The target is 7,8-dihydroneopterin aldolase from Bacillota.

Target sequence: MDKIVLKGMRFYGYHGCLPEETKNGQPFYIDAVLYLDLSNAGQSDLLSDTVDYSQVYGLIHEIVEQRIYRLIERLAAVIADQLMLQFPFSGVDITVHKPQAPVGGSCDDVYVFVERRKV

Starting nanobody, numbered sequentially along its chain: EVQLVESGGGVVQPGGSLRLSCAASGFIFSKHIMYWYRQAAGIERELIASILSNGGTYYVDSVKGRFTISRDNSENTMYLQMNSLRAEDTGLYYCATVVNIDILGEDVWGQGTLVTVSS

Modelled complex:
């Protein structure tokens, strides 16, 4: 199935349950897999036949940096739902990485994965 | 207190134009995604347009090319210029956003402004 991938988008956000997280913030990384038929753009070479991925980046950027949620599960759901609402994707896969999550020990990464598909 | 107040609704003939305004207060308007929704009688509210803090815009297909969303960050106001109005555009038009209230992102809605398109 055809897709566009935006991988490793780094943002600085304030999501979390702890006061120091909502006060001080931390880096979050977003991966987005955007399912849509690319056959028209692949033939025409026209920007109008595809989705402008800078608009996708802008939407994700604003959600991650301007909003605060307690859970990265909620953040991932909001991103996925907003992308499905505002773009003609047949589905999206959203991964939210929180590598500095306060898990009480050494851990290379903490992330959640959500998917949405058109019904 | 966070408030959104719509204005500019009215009665207009098919093919006519209206300009809606959404005055915002109680939050940093320039850093928030702003949305226009409409609700026809007996139907759920539907997103019709949005504008990012950086000016990026989205439109649903049914209004694309006829409606223009814009924002004036110095006036804390969002606009919807509606041209080539049709009977199916009749409905209550709401502006909306997400604002951090008690540090958590919460949906905020205006009261709505009525647009009636009839001959």
């Amino acid at each position: 199935m055809d897709k566009i991938v935006l991988k490793g988008m780094r943002f600085y956000g304030y999501h979390g349950c702890l006061p120091e997280e909502t006060k001080n913030g931390q880096p979050f990384y977003i991966d987005a897999v955007l399912y849509l038929d690319l056959s028209n753009a692949g033939q025409s070479d026209l920007l109008s036949d595809t989705v402008d991925y800078s608009q996708v980046y802008g939407l994700i950027h604003e959600i991650v940096e301007q909003r605060i949620y307690r859970l990265i599960e909620r953040l991932a759901a909001v991103i996925a739902d907003q992308l499905m609402l505002q773009f003609p994707f047949s589905g999206v896969d959203i991964t939210v990485h929180k590598p500095q999550a306060p898990v009480g020990g050494s851990c290379d990464d903490v992330y959640v994965f959500v998917e949405r598909r058109k019904v | 207190e966070v408030q959104l107040v719509e204005s500019g609704g009215g009665v207009v003939q098919p093919g006519g134009s209206l300009r809606l305004s959404c005055a915002a207060s109680g939050f940093i308007f320039s850093k928030h995604i702003m949305y226009w929704y409409r609700q026809a009688a007996g139907i759920e509210r539907e997103l019709i347009a949005s504008i990012l803090s950086n000016g990026g815009t989205y439109y649903v297909d049914s209004v694309k090319g006829r409606f223009t969303i814009s924002r004036d960050n110095s006036e804390n106001t969002m606009y919807l210029q509606m041209n080539s109005l049709r009977a199916e555009d009749t409905g209550l038009y709401y502006c909306a956003t997400v604002v951090n209230i008690d540090i958590l992102g919460e949906d905020v809605w205006g009261q709505g402004t009525l647009v009636t398109v009839s001959s």

All structures and effects on binding described here are computed predictions, not laboratory measurements.

Would I33V/Y35W/L104I make this nanobody better or worse at binding the target? Far worse, by prediction. In the starting design, binder I33 in CDR1 rests against target E62, and binder Y35 hydrogen-bonds to target R67 and Q82. In CDR3, L104 lies against target Y69 and R70. The mutant cannot be placed reliably on the target, and no single change can be blamed. The starting sequence remains the working design.

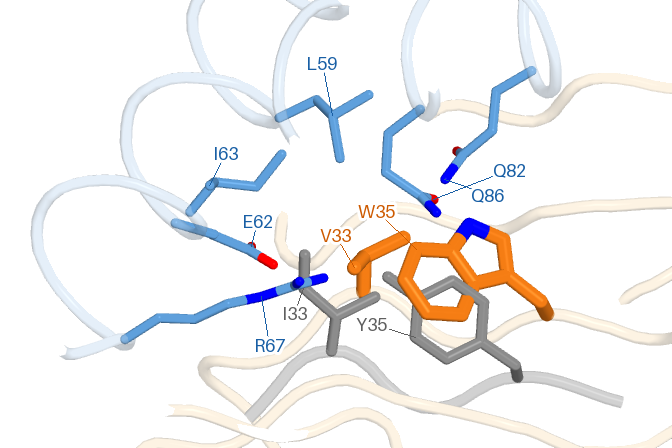
Y35W and I33V are shown near target L59, E62, I63, R67, Q82 and Q86, with old side chains gray, new ones orange and target residues blue. Here and below, any dashes link polar atoms that lie close in one sampled model; the text counts only contacts that most of the models share.

What effect does I33E have on affinity? Predicted affinity falls sharply. The change puts a carboxylate where a hydrophobic side chain meets target E62. Repulsion between the two acids is a plausible cause, although there is no dependable bound structure in which to check it.

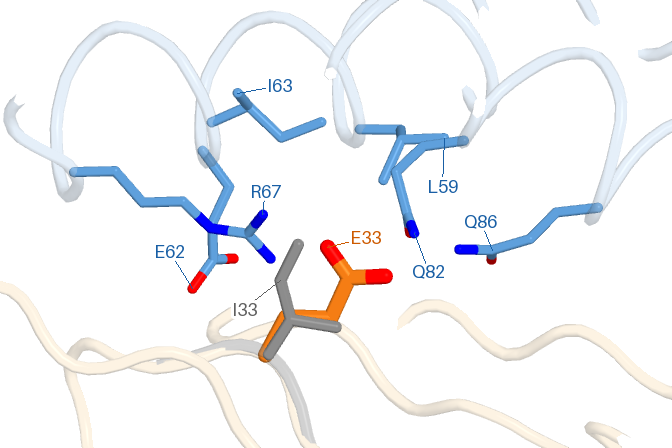
I33E is laid onto the working design's pose, near target L59, E62, I63 and R67.

Is the L52T mutant predicted to bind more strongly? No, it appears to bind much more weakly. Binder L52, in CDR2, covers G58 and L59 on a target helix. Glycine leaves room on a helix surface for a partner's side chain, and the shorter, more polar threonine probably fills that space poorly. Where the mutant would sit is uncertain.

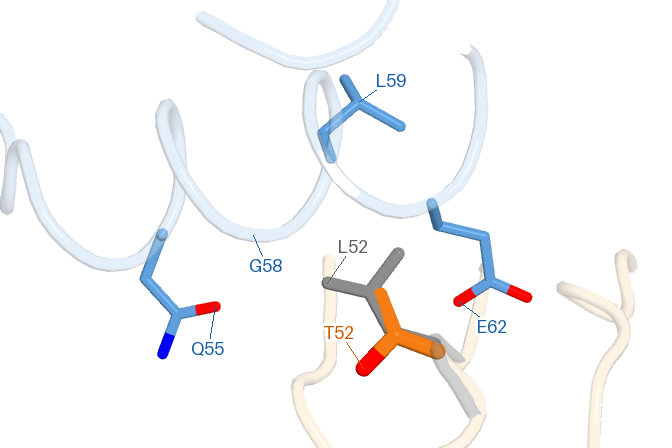
L52T is superimposed on the working design's pose, beside target Q55, G58, L59 and E62.

Would I33P help binding or hurt it? It is predicted to hurt badly, leaving no convincing bound arrangement. Proline lacks isoleucine's reach toward target E62, and it also removes a backbone NH and restricts the chain's shape. Either lost packing or a distorted CDR1 could account for the result.

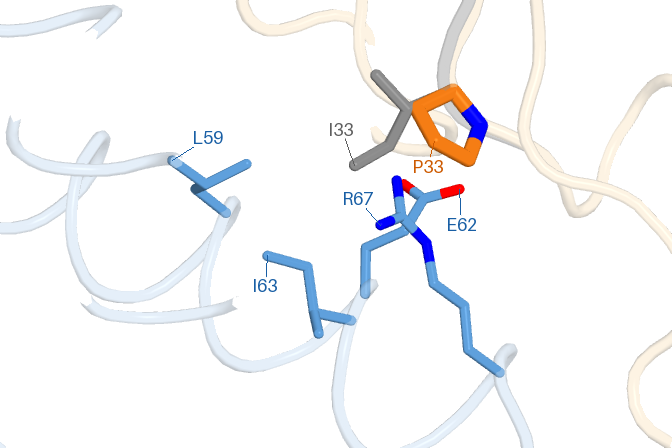
I33P is overlaid on the working design's pose, with target L59, E62, I63 and R67.

How does affinity respond to Y35H/S53T/Y58T? Computed affinity drops steeply. All three original binder residues make hydrogen bonds: Y35 to target R67 and Q82, S53 to target E62, and Y58 to the backbone of target L85. The replacements are polar too, but their different lengths and shapes may not suit the same partners. The mutant has no trustworthy placement, and the three effects cannot be separated.

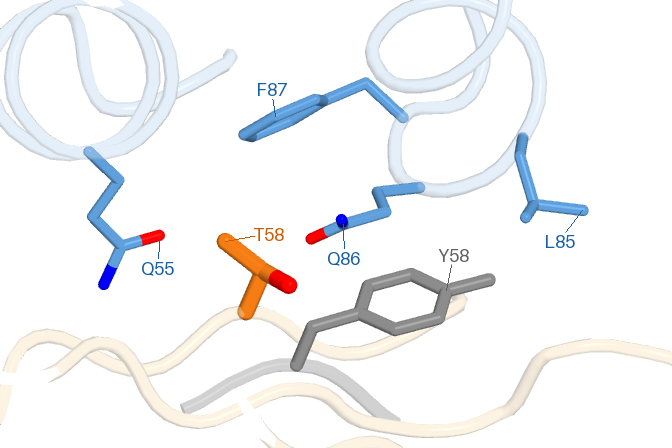
Y58T is shown with target Q55, L85, Q86 and F87.

Should we expect the H32N mutant to bind more tightly? No, its predicted binding is far weaker. Binder H32, in CDR1, only grazes target E62, yet with asparagine there the nanobody has no well-defined position on the target. The contacts do not explain so large a loss.

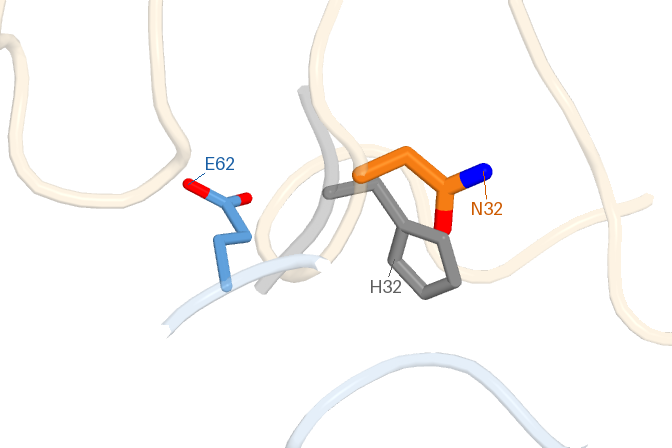
H32N is shown beside target E62.

Would the nanobody bind better or worse with Y58I? Far better, according to the prediction. Binder Y58, in CDR2, hydrogen-bonds to the backbone of target L85 and leans on target Q86. Isoleucine gives up that bond but nestles against both Q86 and F87 of the target. Elsewhere, the backbone of binder T57 gains a hydrogen bond to target Q55, and binder L104 reaches target I68.

A compact hydrophobic side chain seems to suit the phenylalanine and may let CDR2 settle closer. The earlier threonine at this position is compact too, but it is more polar and comes with two other changes. Y58I enters the working design.

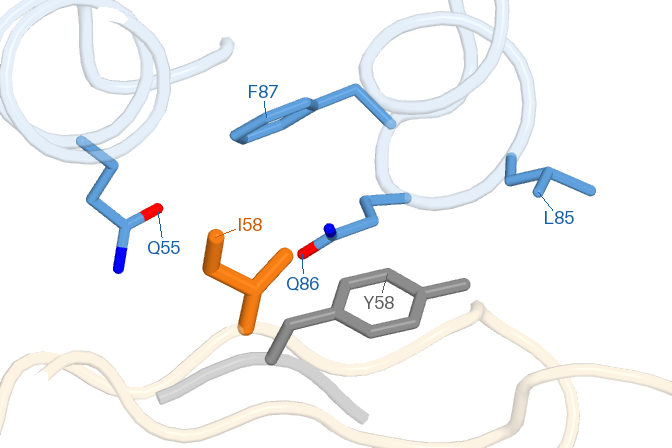
Y58I is shown with target Q55, L85, Q86 and F87.

What does G105A do to affinity? Predicted affinity increases. Binder G105, in CDR3, shares a backbone-to-backbone hydrogen bond with target I68. Alanine preserves it and adds contact with the flanking target residues, R67 and Y69. The methyl group probably fills a small gap, and it may also make the loop less flexible. G105A is carried forward.

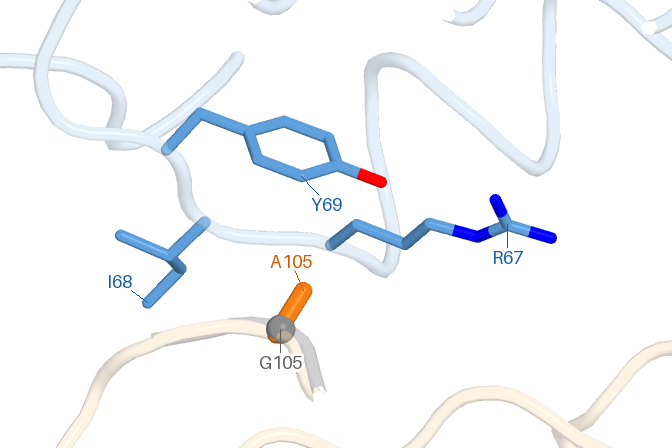
G105A is shown against target R67, I68 and Y69.

Is stronger binding predicted for S53F? No, this mutant appears to bind more weakly. Binder S53 holds target E62 through hydrogen bonds from both its backbone and its hydroxyl. Phenylalanine touches the glutamate but makes neither bond, and a ring laid against a charged residue is probably poor compensation.

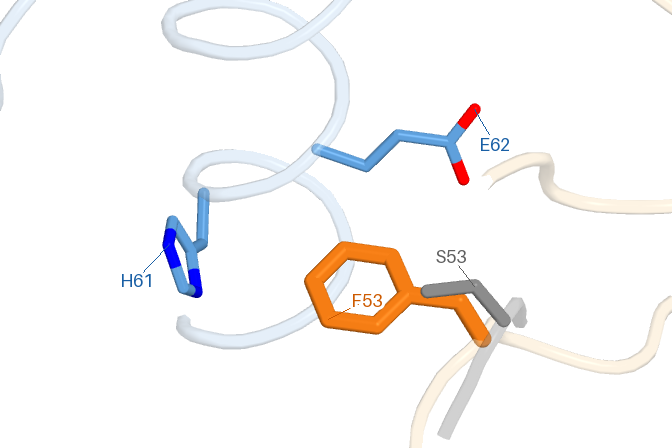
S53F is shown near target H61 and E62.

Would I103N loosen the nanobody's hold on the target or tighten it? Neither, as modelled. Binder I103, in CDR3, contacts target T22 and I68. Asparagine keeps only the I68 contact, while neighbouring binder L104 loses its own contact with that residue. These interactions appear to contribute little, and the working design keeps I103.

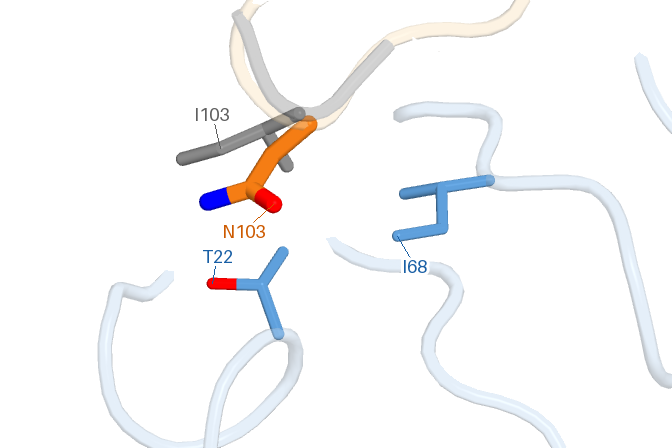
I103N is shown with target T22 and I68.

How does N100M affect affinity? Computed affinity decreases greatly. Binder N100, in CDR3, hydrogen-bonds to the backbone of target Q66 and I68. Methionine still lies against target R67 and I68, but it has no amide to make those bonds. The loss spreads along the loop, as binder I103 and L104 both part from target I68, and L104 also leaves target Y69. A new backbone bond from binder N54 to target E62 does not make up for it. The asparagine's bonds likely hold CDR3 in position.

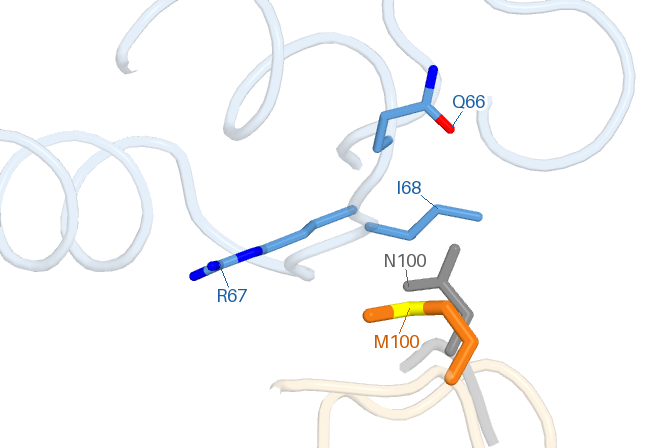
N100M is shown beside target Q66, R67 and I68.

Is the H32L mutant expected to bind more strongly? No, it appears comparable, and H32 stays. Leucine, like histidine, makes only glancing contact with target E62. Set beside H32N, this suggests that the identity of the replacement matters even though histidine itself is dispensable here, for reasons the contacts do not reveal.

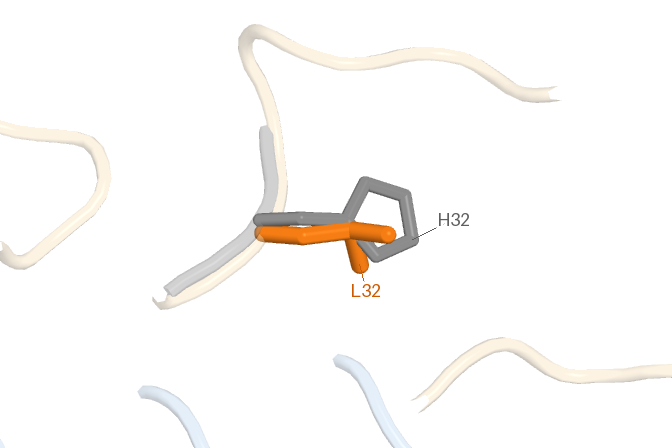
H32L is shown with no target residue close enough to be drawn.

Would S53K/N54S/G56T improve binding or weaken it? It improves predicted binding. Binder K53 lacks the serine's side-chain bond to target E62 but, unlike the earlier phenylalanine, keeps the backbone bond while lying against that residue. Its positive charge may also suit the acid, though no salt bridge is modelled. Binder S54 adds a backbone bond to E62, which N54 scarcely reaches, and binder T56 meets target Q55, where glycine has no consistent contact.

Elsewhere, binder H32 now touches and hydrogen-bonds to target Q66, and binder I58 extends to target Q55. CDR2 seems to fit the helix more closely, but the credit belongs to the set, and all three changes join the working design.

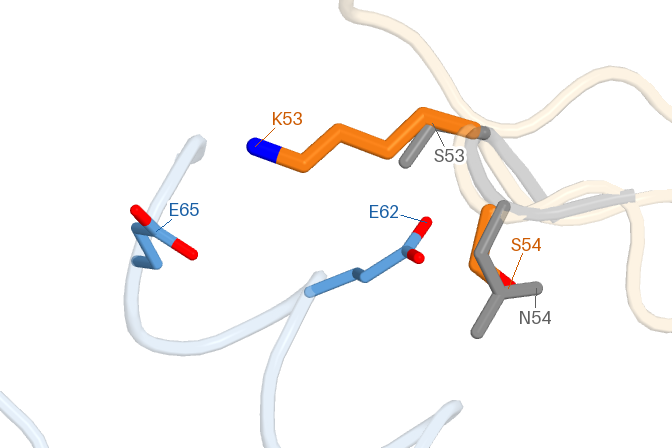
S53K and N54S are shown with target E62 and E65.

What happens to affinity with S50L/L52I/S54N? It is predicted to fall a long way. Binder L50 touches target Q86 but cannot hydrogen-bond to it as serine does. Binder I52 retains leucine's contacts with target G58, L59 and E62. Returning to asparagine at binder position 54 comes with loss of its backbone bond to E62, and the bonds from binder K53 to target E62 and binder H32 to target Q66 vanish too. The thinner hydrogen-bond network is a likely cause, although no one change is isolated.

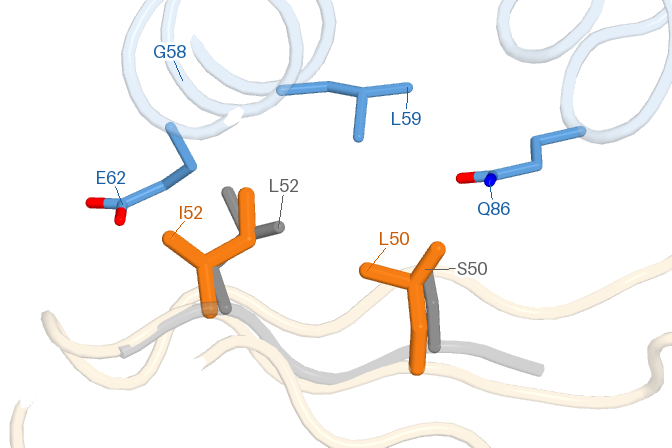
L52I and S50L are shown with target G58, L59, E62 and Q86.

Does N100I give tighter predicted binding? No, the mutant appears to bind far more weakly. Like methionine, isoleucine stays against target R67 and I68 while forfeiting the bonds to the target backbone. Binder H32 also loses its hold on target Q66, and binder I103 separates from target I68. Two differently shaped hydrophobic residues thus fare alike, which points to the asparagine's amide as the important feature.

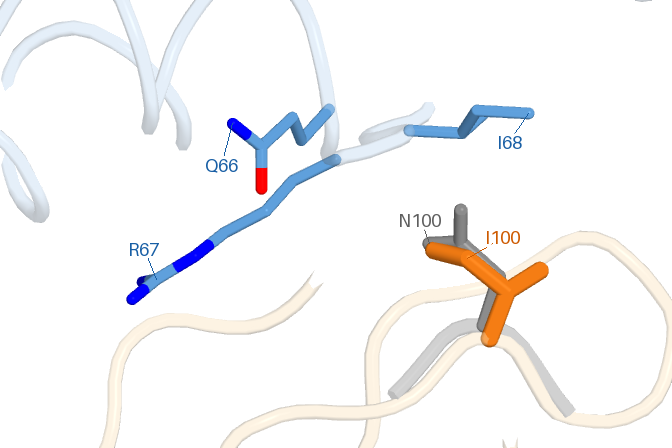
N100I is shown beside target Q66, R67 and I68.

Would S54T/I103L/A105R leave the nanobody a stronger or a weaker binder? Much weaker, the prediction says. In the working design, S54 bonds to target E62, I103 contacts target T22 and I68, and A105 tucks against target R67 and Y69. Arginine at 105 could crowd that spot and repel target R67. This remains a guess, since three changes arrive together and no reliable complex emerges.

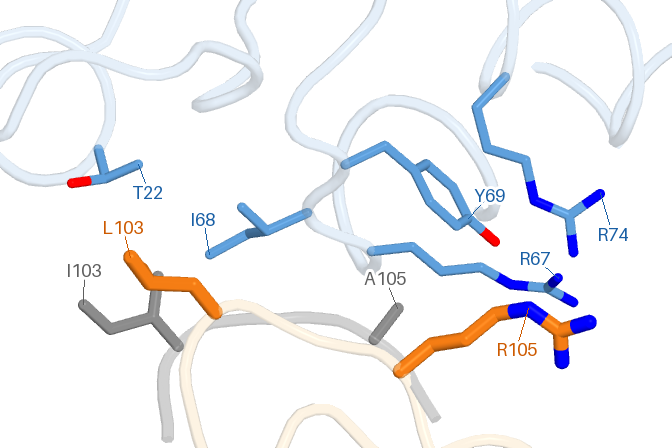
A105R and I103L are shown with target T22, R67, I68, Y69 and R74.

What is the effect of Y35Q on affinity? The prediction shows no discernible difference. Binder Y35 hydrogen-bonds to target R67 and Q82 and also rests on Q82. Glutamine keeps only the bond to Q82, and binder I58 loses contact with target Q86. The ring and the bond to R67 therefore seem dispensable in this setting. The working design retains Y35.

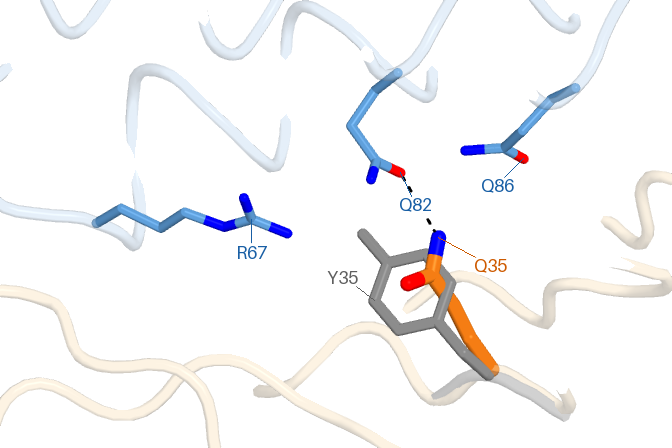
Y35Q is shown with target R67, Q82 and Q86.

The best design of the series carries S53K/N54S/G56T/Y58I/G105A and is predicted to bind far more strongly than the starting nanobody, with a confidently modelled interface.

Its sequence is: EVQLVESGGGVVQPGGSLRLSCAASGFIFSKHIMYWYRQAAGIERELIASILKSGTTIYVDSVKGRFTISRDNSENTMYLQMNSLRAEDTGLYYCATVVNIDILAEDVWGQGTLVTVSS

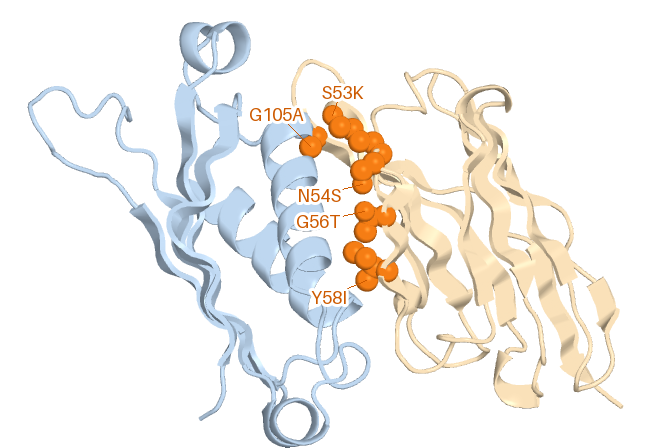
The final complex is shown with the target pale blue, the binder pale orange and the side chains that differ from the start as orange spheres.

Against this target, the predictions favor a binder that grips the Q66 to R70 loop by its backbone and fits closely over the neighbouring helices. In CDR3, that means asparagine at 100 for its hydrogen bonds and a small alanine at 105, which adds packing while keeping a backbone bond. Binder L104 covers the same loop, and position 103 tolerates a polar residue.

On the helices, the predictions favor aliphatic binder side chains: I33 against target E62, L52 over target G58 and L59, and especially I58 beside target Q86 and F87. Around them, the binder's K53, S54 and T56 are favored as a set, giving backbone bonds to target E62 and contact with target Q55. Binder S50 supplies a bond to target Q86, and either tyrosine or glutamine at 35 can supply one to target Q82.

The binder changes that the predictions advise against are a hydrophobic replacement at 100, glutamate or proline at 33, threonine at 52, phenylalanine at 53 and asparagine at 32. Leucine at 50 and arginine at 105 also warrant caution, though each appears only alongside other changes.